# Designing an antibody Fv against the exodeoxyribonuclease 7 small subunit

The target was the small subunit of exodeoxyribonuclease 7 from Eubacteriales. Its binding site combined a lysine-rich N-terminal loop with a helical face bearing a hydrophobic patch and many charged residues.

Target sequence: MPKSKEPEMTYEAAMTELRQTVAKLSEGKATLDESLKLYERGIELVGICEKRLNEVTARIEAVNKANGTTDPLNISETGV

Starting Fv: VH: EVQLVESGGGLVKPGGSLRLSCAASGYNIIIASIHWVRQAPGKGLEWIGYIKPVKDETHYNEKFKTRFTISVDKAKNSAYLQMNSLRAEDTAVYYCTRGYGFNGPLAYWGQGTLVTVSS VL: DIQMTQSPSSLSASVGDRVTITCRASEDVDGALAWYQQKPGKVPKLLIYDADTFQTGVPSRFSGTGSGTDYTLTISSLQPEDVATYFCQQNYYEPWTFGQGTKLEIK

A model of the two together, with the target as the first chain:
Amino acid sequence: MPKSKEPEMTYEAAMTELRQTVAKLSEGKATLDESLKLYERGIELVGICEKRLNEVTARIEAVNKANGTTDPLNISETGV
Amino acid sequence: EVQLVESGGGLVKPGGSLRLSCAASGYNIIIASIHWVRQAPGKGLEWIGYIKPVKDETHYNEKFKTRFTISVDKAKNSAYLQMNSLRAEDTAVYYCTRGYGFNGPLAYWGQGTLVTVSS
Amino acid sequence: DIQMTQSPSSLSASVGDRVTITCRASEDVDGALAWYQQKPGKVPKLLIYDADTFQTGVPSRFSGTGSGTDYTLTISSLQPEDVATYFCQQNYYEPWTFGQGTKLEIK
């Protein structure tokens, strides 16, 4: 059985949904079943964030190597 | 820094049992699946299965399902592989690994622990 | 189970050579393909995932490509520290399966 495909999410979108998920859990109004689903979704979102941060870090490393000898780090796009 | 440290390997006779431990540090074990992978001496890699710590949901390679059990102790930040009815072909280095979340690639590996099954 | 077949099973190349290792899945794995490096006496290390995405800290001479059933790992300019066995792995269908490995040596 194929695993579920990870939706295409930016880091910012995943963080926004993660904050919303944590907020819903903190309200204490969810049923046990709903709370378990929210918790699992939250952990999934943490994984997406970690994966996107790895991609950004690896991309910065690639840009540094492409520019490596003359302008090693000019990455004003810190808001990616 | 994410680290995984396996322990509990050793020499065991055929038919015996052994429990391997995987101590995680640098993160809370609940945020990602823990996988077990083994490598027989001089051989390739074989996926055993994983556990999702939230519901303790386990998924196994069917080859191992009747003899091996994966578990987690969230309080100790550790995962375990219980191996029963061991056979000579179970001789291998056993690794615990962690991916990105529940279904990502195996980004973090322990140092491995050797299990030798011999008369 | 998805069979992952690597080619070649072993190879010997010179420092500076371009090295290509291929991995074929018995079914479409939709880009859920990772590459691992295992140096002698060491543990496996993730190099590439999702067919073409670098793990952090991986030298830029490594790259991955492919789709469907056919995937390739390339080392653009072989270095002495690249002596290792390389494994592909699909994580699309359970059980997750690895290729048999490709042993890379320096001439």

Every structure and effect described here was predicted, with no binding measurements involved. Numbering runs sequentially along each chain; binder residues are marked VH or VL, and unmarked residues belong to the target. Each mutant was made from the running best and compared with it.

1. The first mutant changed VH: Y to W at position 100, F to T at 102 and N to D at 103. The tyrosine had contacted E50, K51 and N54, the phenylalanine I43, and the asparagine K3 and S4. Expected to be a stronger binder, it became the running best. Tryptophan kept the tyrosine's packing, but position 102 lost contact and several hydrogen bonds disappeared, leaving the gain unexplained.

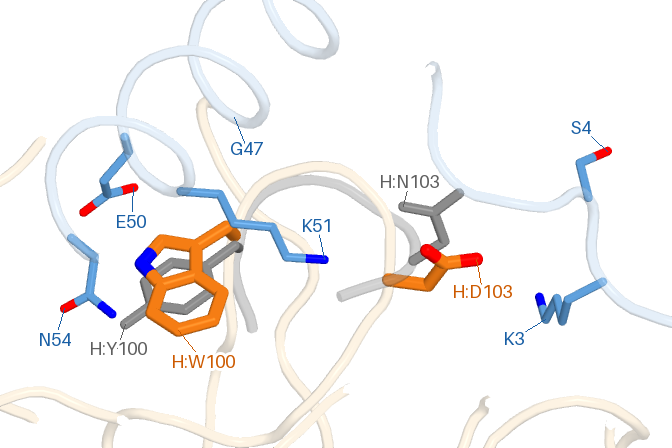
VH Y100W and N103D near K3, E50, K51 and N54, with old side chains gray, new ones orange and target residues blue. Throughout, dashed lines are the polar contacts of just the one model drawn; the text follows the consensus of the predictions, so the two can differ.

2. W to R at VH position 100 came with D to W at VH 103 and Q to S at VL 55. The tryptophan had covered E50, K51 and N54, the aspartate grazed K3, and the glutamine hydrogen-bonded to N54. A much weaker binder was expected. No reliable complex emerged; arginine may have been unwelcome beside the positive K51.

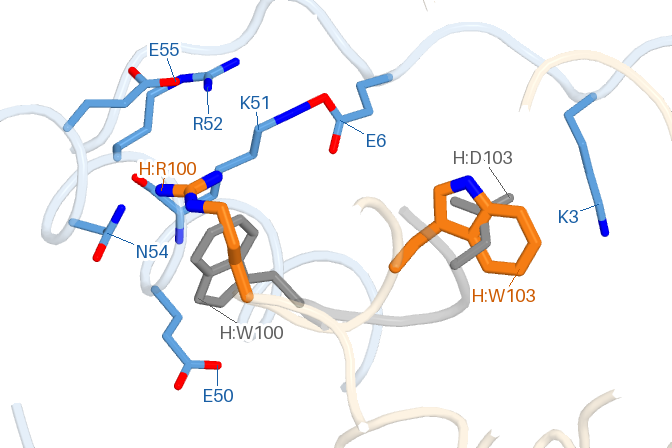
VH W100R and D103W, overlaid on the earlier pose, near K3, E50, K51 and N54.

3. Y to N at VL position 92 replaced a residue that lay against P2 and shared a backbone hydrogen bond with K3. This mutant was expected to be a weaker binder. Both contacts vanished, along with the VL D30 salt bridge to K5 and VL Y93 packing against M1 and P2. In this background, the ring may have steadied the target's loop.

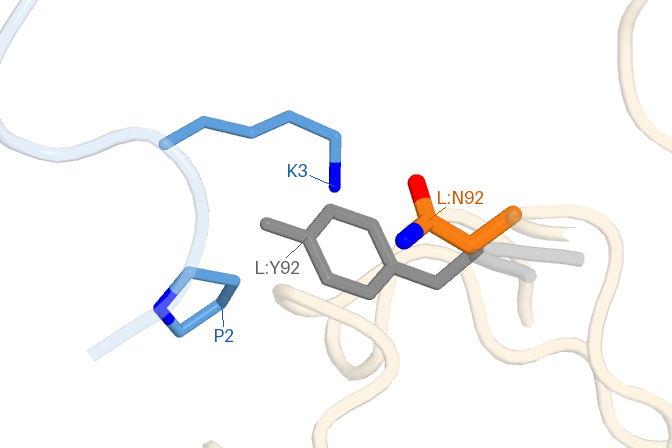
VL Y92N beside P2 and K3.

4. VH received A to Y at position 32, Y to W at 50 and K to W at 55. Only the lysine had made a lasting contact, a salt bridge to E40. The expectation was a much weaker binder. It could not be placed confidently, perhaps because the added bulk distorted the binding loops.

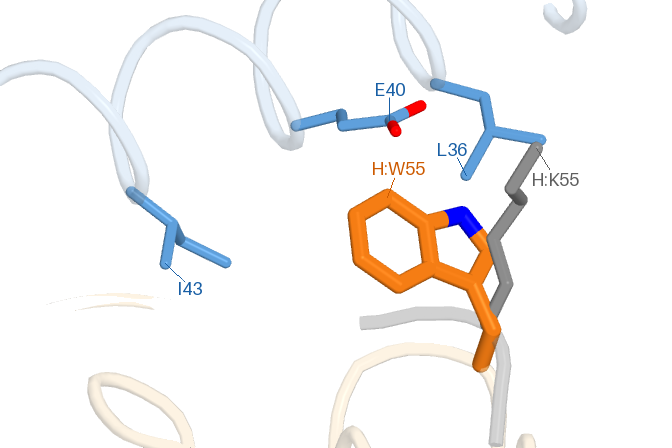
VH K55W near L36, E40 and I43.

5. Y to G at VH position 108 removed a ring that just brushed E50. The result was expected to be a weaker binder. Glycine made no lasting contact, and so small an interface change suggested that tyrosine had mainly supported its own loop, CDR-H3.

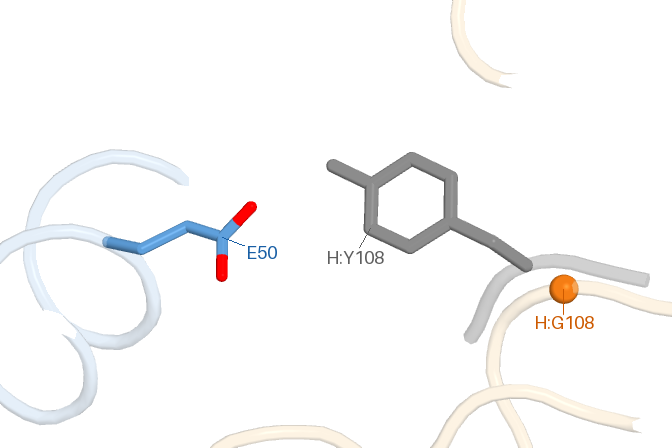
VH Y108G beside E50.

6. This mutant combined A to P at VH position 32, D to S at VL 30 and T to R at VL 53. The alanine had lacked a target partner, the aspartate paired with K5, and the threonine grazed E55. It was expected to be a weaker binder. Arginine settled against E55, possibly too little compensation for losing the K5 salt bridge and VH V54 packing against I43.

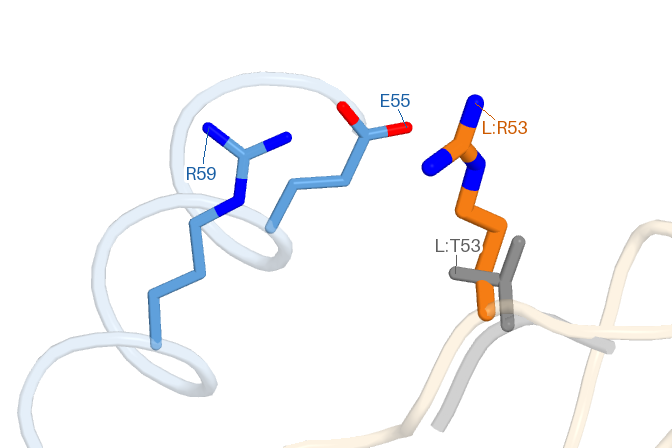
VL T53R near E55 and R59.

7. D to Q at VH position 103 accompanied Y to S at VH 108 and E to D at VL 94. The first two had skimmed K3 and E50 respectively; the third had no regular contact. A weaker binder was expected. Glutamine reached K5, but losing a negative charge near the lysines, or the ring at 108, may have cost more.

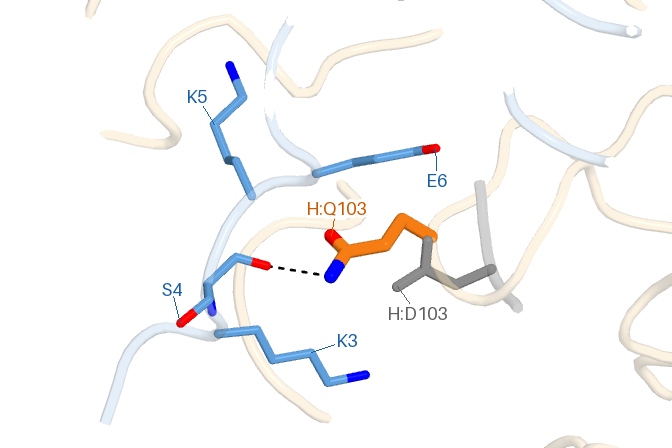
VH D103Q near K3, S4, K5 and E6.

8. Next came G to S at VH position 101, Y to H at VH 108 and Y to F at VL 49. The VH residues had grazed G47 and E50 respectively, while VL Y49 lay against K51 and hydrogen-bonded to N54. The combination was expected to be a weaker binder. Phenylalanine kept the packing without the bond, though VL F54 and VL T56 gained bonds to N54. Serine brushed E44 and G47, histidine lost contact, and no single cause stood out.

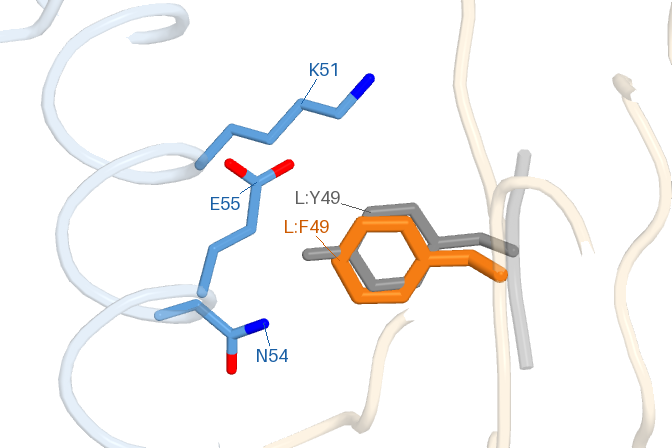
VL Y49F beside K51, N54 and E55.

9. K to I at VH position 52 and T to F at VH 102 joined Y to N at VL 92. Only the tyrosine had consistently touched the target, at P2 and K3. This mutant was expected to be a stronger binder, and all three mutations were carried forward. The restored phenylalanine packed against I43 and E44, while asparagine kept the K3 backbone bond. Covering hydrophobic I43 plausibly outweighed lost salt bridges to E40 and K5, although its contribution was not isolated.

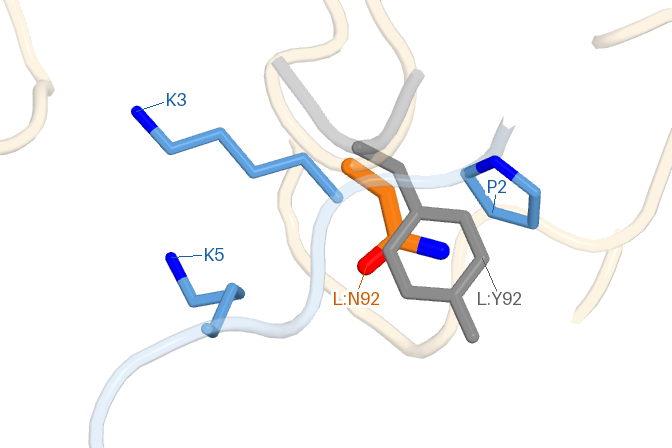
VL Y92N near P2, K3 and K5.

10. W to Y at VH position 100 was combined with A to D at VL 32 and N to Y at VL 92. The tryptophan had covered E50, K51 and N54, the alanine grazed K5, and the asparagine bonded to the K3 backbone. The expected result was a weaker binder. Yet the replacements added an N54 hydrogen bond, a K5 salt bridge and P2 packing. Losing tryptophan's broad surface, or packing elsewhere at Y39 and E40, may have mattered more.

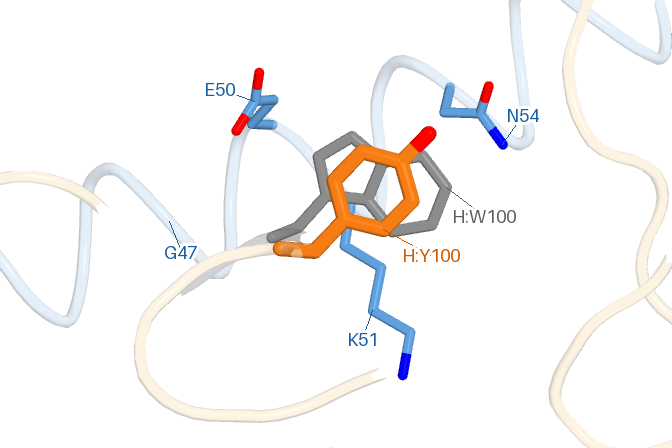
VH W100Y beside G47, E50, K51 and N54.

11. Y to I at VL position 49 altered a framework residue resting against K51 and E55. It was expected to give a weaker binder. Isoleucine scarcely reached either, suggesting that a short, branched side chain could not span the gap as a ring did.

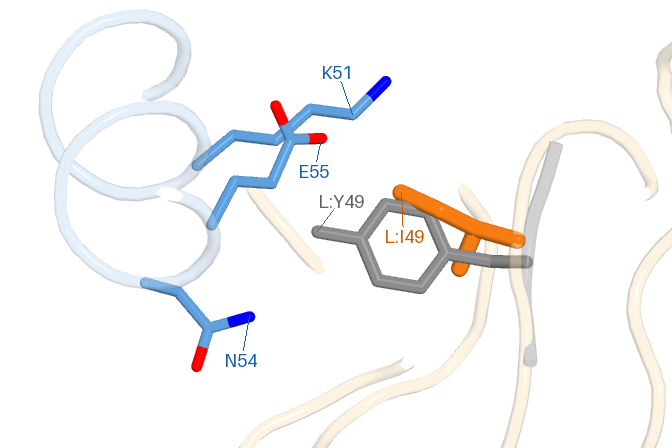
VL Y49I near K51, N54 and E55.

12. W to I at VL position 96 replaced a residue in marginal contact with K3. A stronger binder was expected, and this became the running best. Isoleucine made no lasting contact, but VL D50 no longer sat near the like-charged E8. A small repositioning may have eased repulsion, despite costing VL Y49 its packing against E55.

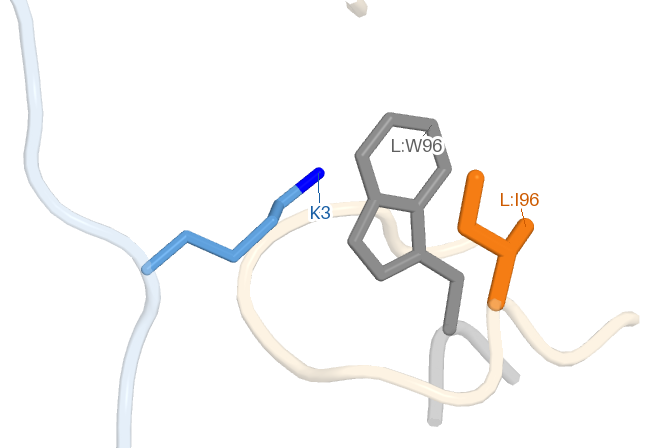
VL W96I beside K3.

13. I to V at VH position 31, G to R at VH 101 and T to R at VL 53 came together. The isoleucine had packed against V46, while the others skimmed G47 and E55 respectively. This was expected to be a much weaker binder. Its placement was uncertain; arginine at 101 perhaps had no room against the helix.

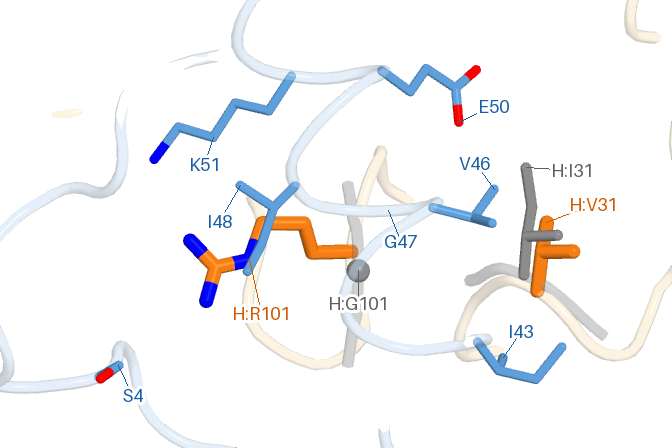
VH G101R and I31V near I43, V46, G47, E50 and K51.

14. G to A at VH position 101 added a methyl group where glycine had lightly touched G47. The mutant was expected to be a weaker binder. Alanine pressed against G47 while VH I31 lost V46, suggesting that even a small side chain nudged the helix away.

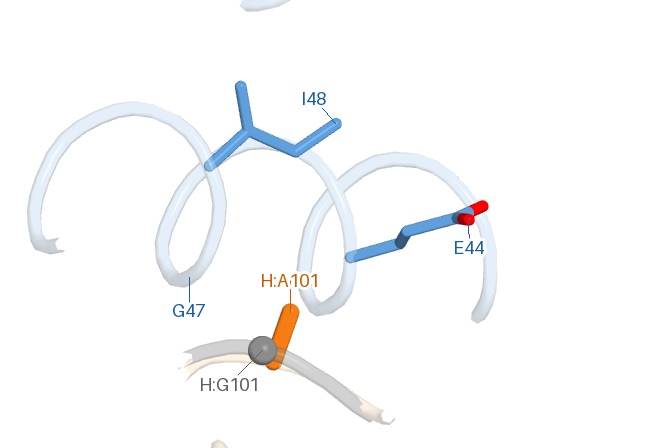
VH G101A beside E44, G47 and I48.

15. W to F at VH position 100 exchanged the ring lying across E50, K51 and N54. From this one mutation, a much weaker binder was expected. Phenylalanine held K51 and N54 but lost E50, and contacts shifted elsewhere. Tryptophan's larger, partly polar ring probably suited these polar neighbors better.

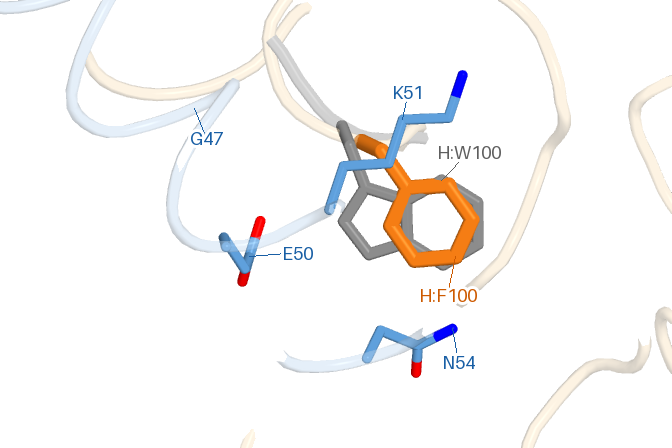
VH W100F near G47, E50, K51 and N54.

16. V to D at VH position 54 accompanied D to Q at VL 30 and D to W at VL 50. The valine had packed against Y39, E40 and I43, and the aspartates formed salt bridges with K5 and K51 respectively. The mutant was expected to be a much weaker binder. No trustworthy pose resulted, plausibly because an acid now faced E40 and the hydrophobic patch while both lysines lost their partners.

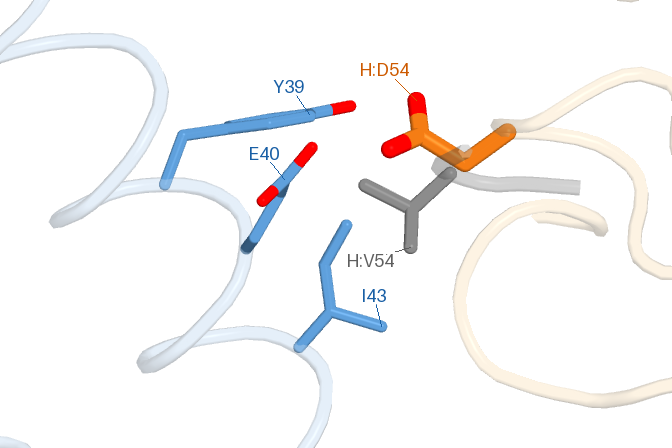
VH V54D beside Y39, E40 and I43.

The best design overall was mutant 12: VH: EVQLVESGGGLVKPGGSLRLSCAASGYNIIIASIHWVRQAPGKGLEWIGYIIPVKDETHYNEKFKTRFTISVDKAKNSAYLQMNSLRAEDTAVYYCTRGWGFDGPLAYWGQGTLVTVSS VL: DIQMTQSPSSLSASVGDRVTITCRASEDVDGALAWYQQKPGKVPKLLIYDADTFQTGVPSRFSGTGSGTDYTLTISSLQPEDVATYFCQQNNYEPITFGQGTKLEIK

It carried I52, W100 and D103 in VH and N92 and I96 in VL, with the original VH F102 restored. It was expected to be a much stronger binder than the starting Fv, with moderate confidence in the modelled interface.

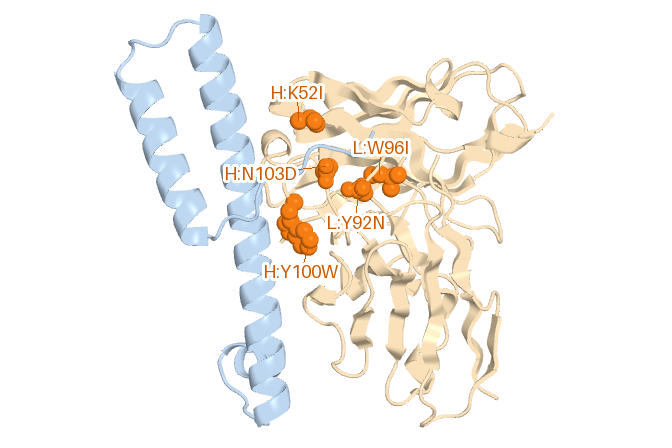
The final complex, with the target pale blue, the binder pale orange and side chains differing from the start as orange spheres.

For this target, the predictions favored a broad aromatic at VH 100, best supplied by tryptophan, across E50, K51 and N54, and tyrosine at VL 49 against K51. Hydrophobic side chains at VH 30, 31, 54 and 102 covered the patch formed by Y39, I43 and V46. Complementary charges surrounded this packing: VH R98 met E50, while aspartates at VH 103, VL 30 and VL 50 met K3, K5 and K51. Backbone bonds from VL 91 and 92, with the ring of VL Y93, held the target's loop.

Single mutations also favored glycine at VH 101, tyrosine at VH 108 and isoleucine over tryptophan at VL 96, despite their little direct contact. The predictions argued against shrinking the rings at VH 100 or VL 49, adding a side chain opposite G47 and, less certainly, putting charge against the hydrophobic patch or removing the acids facing the target's lysines.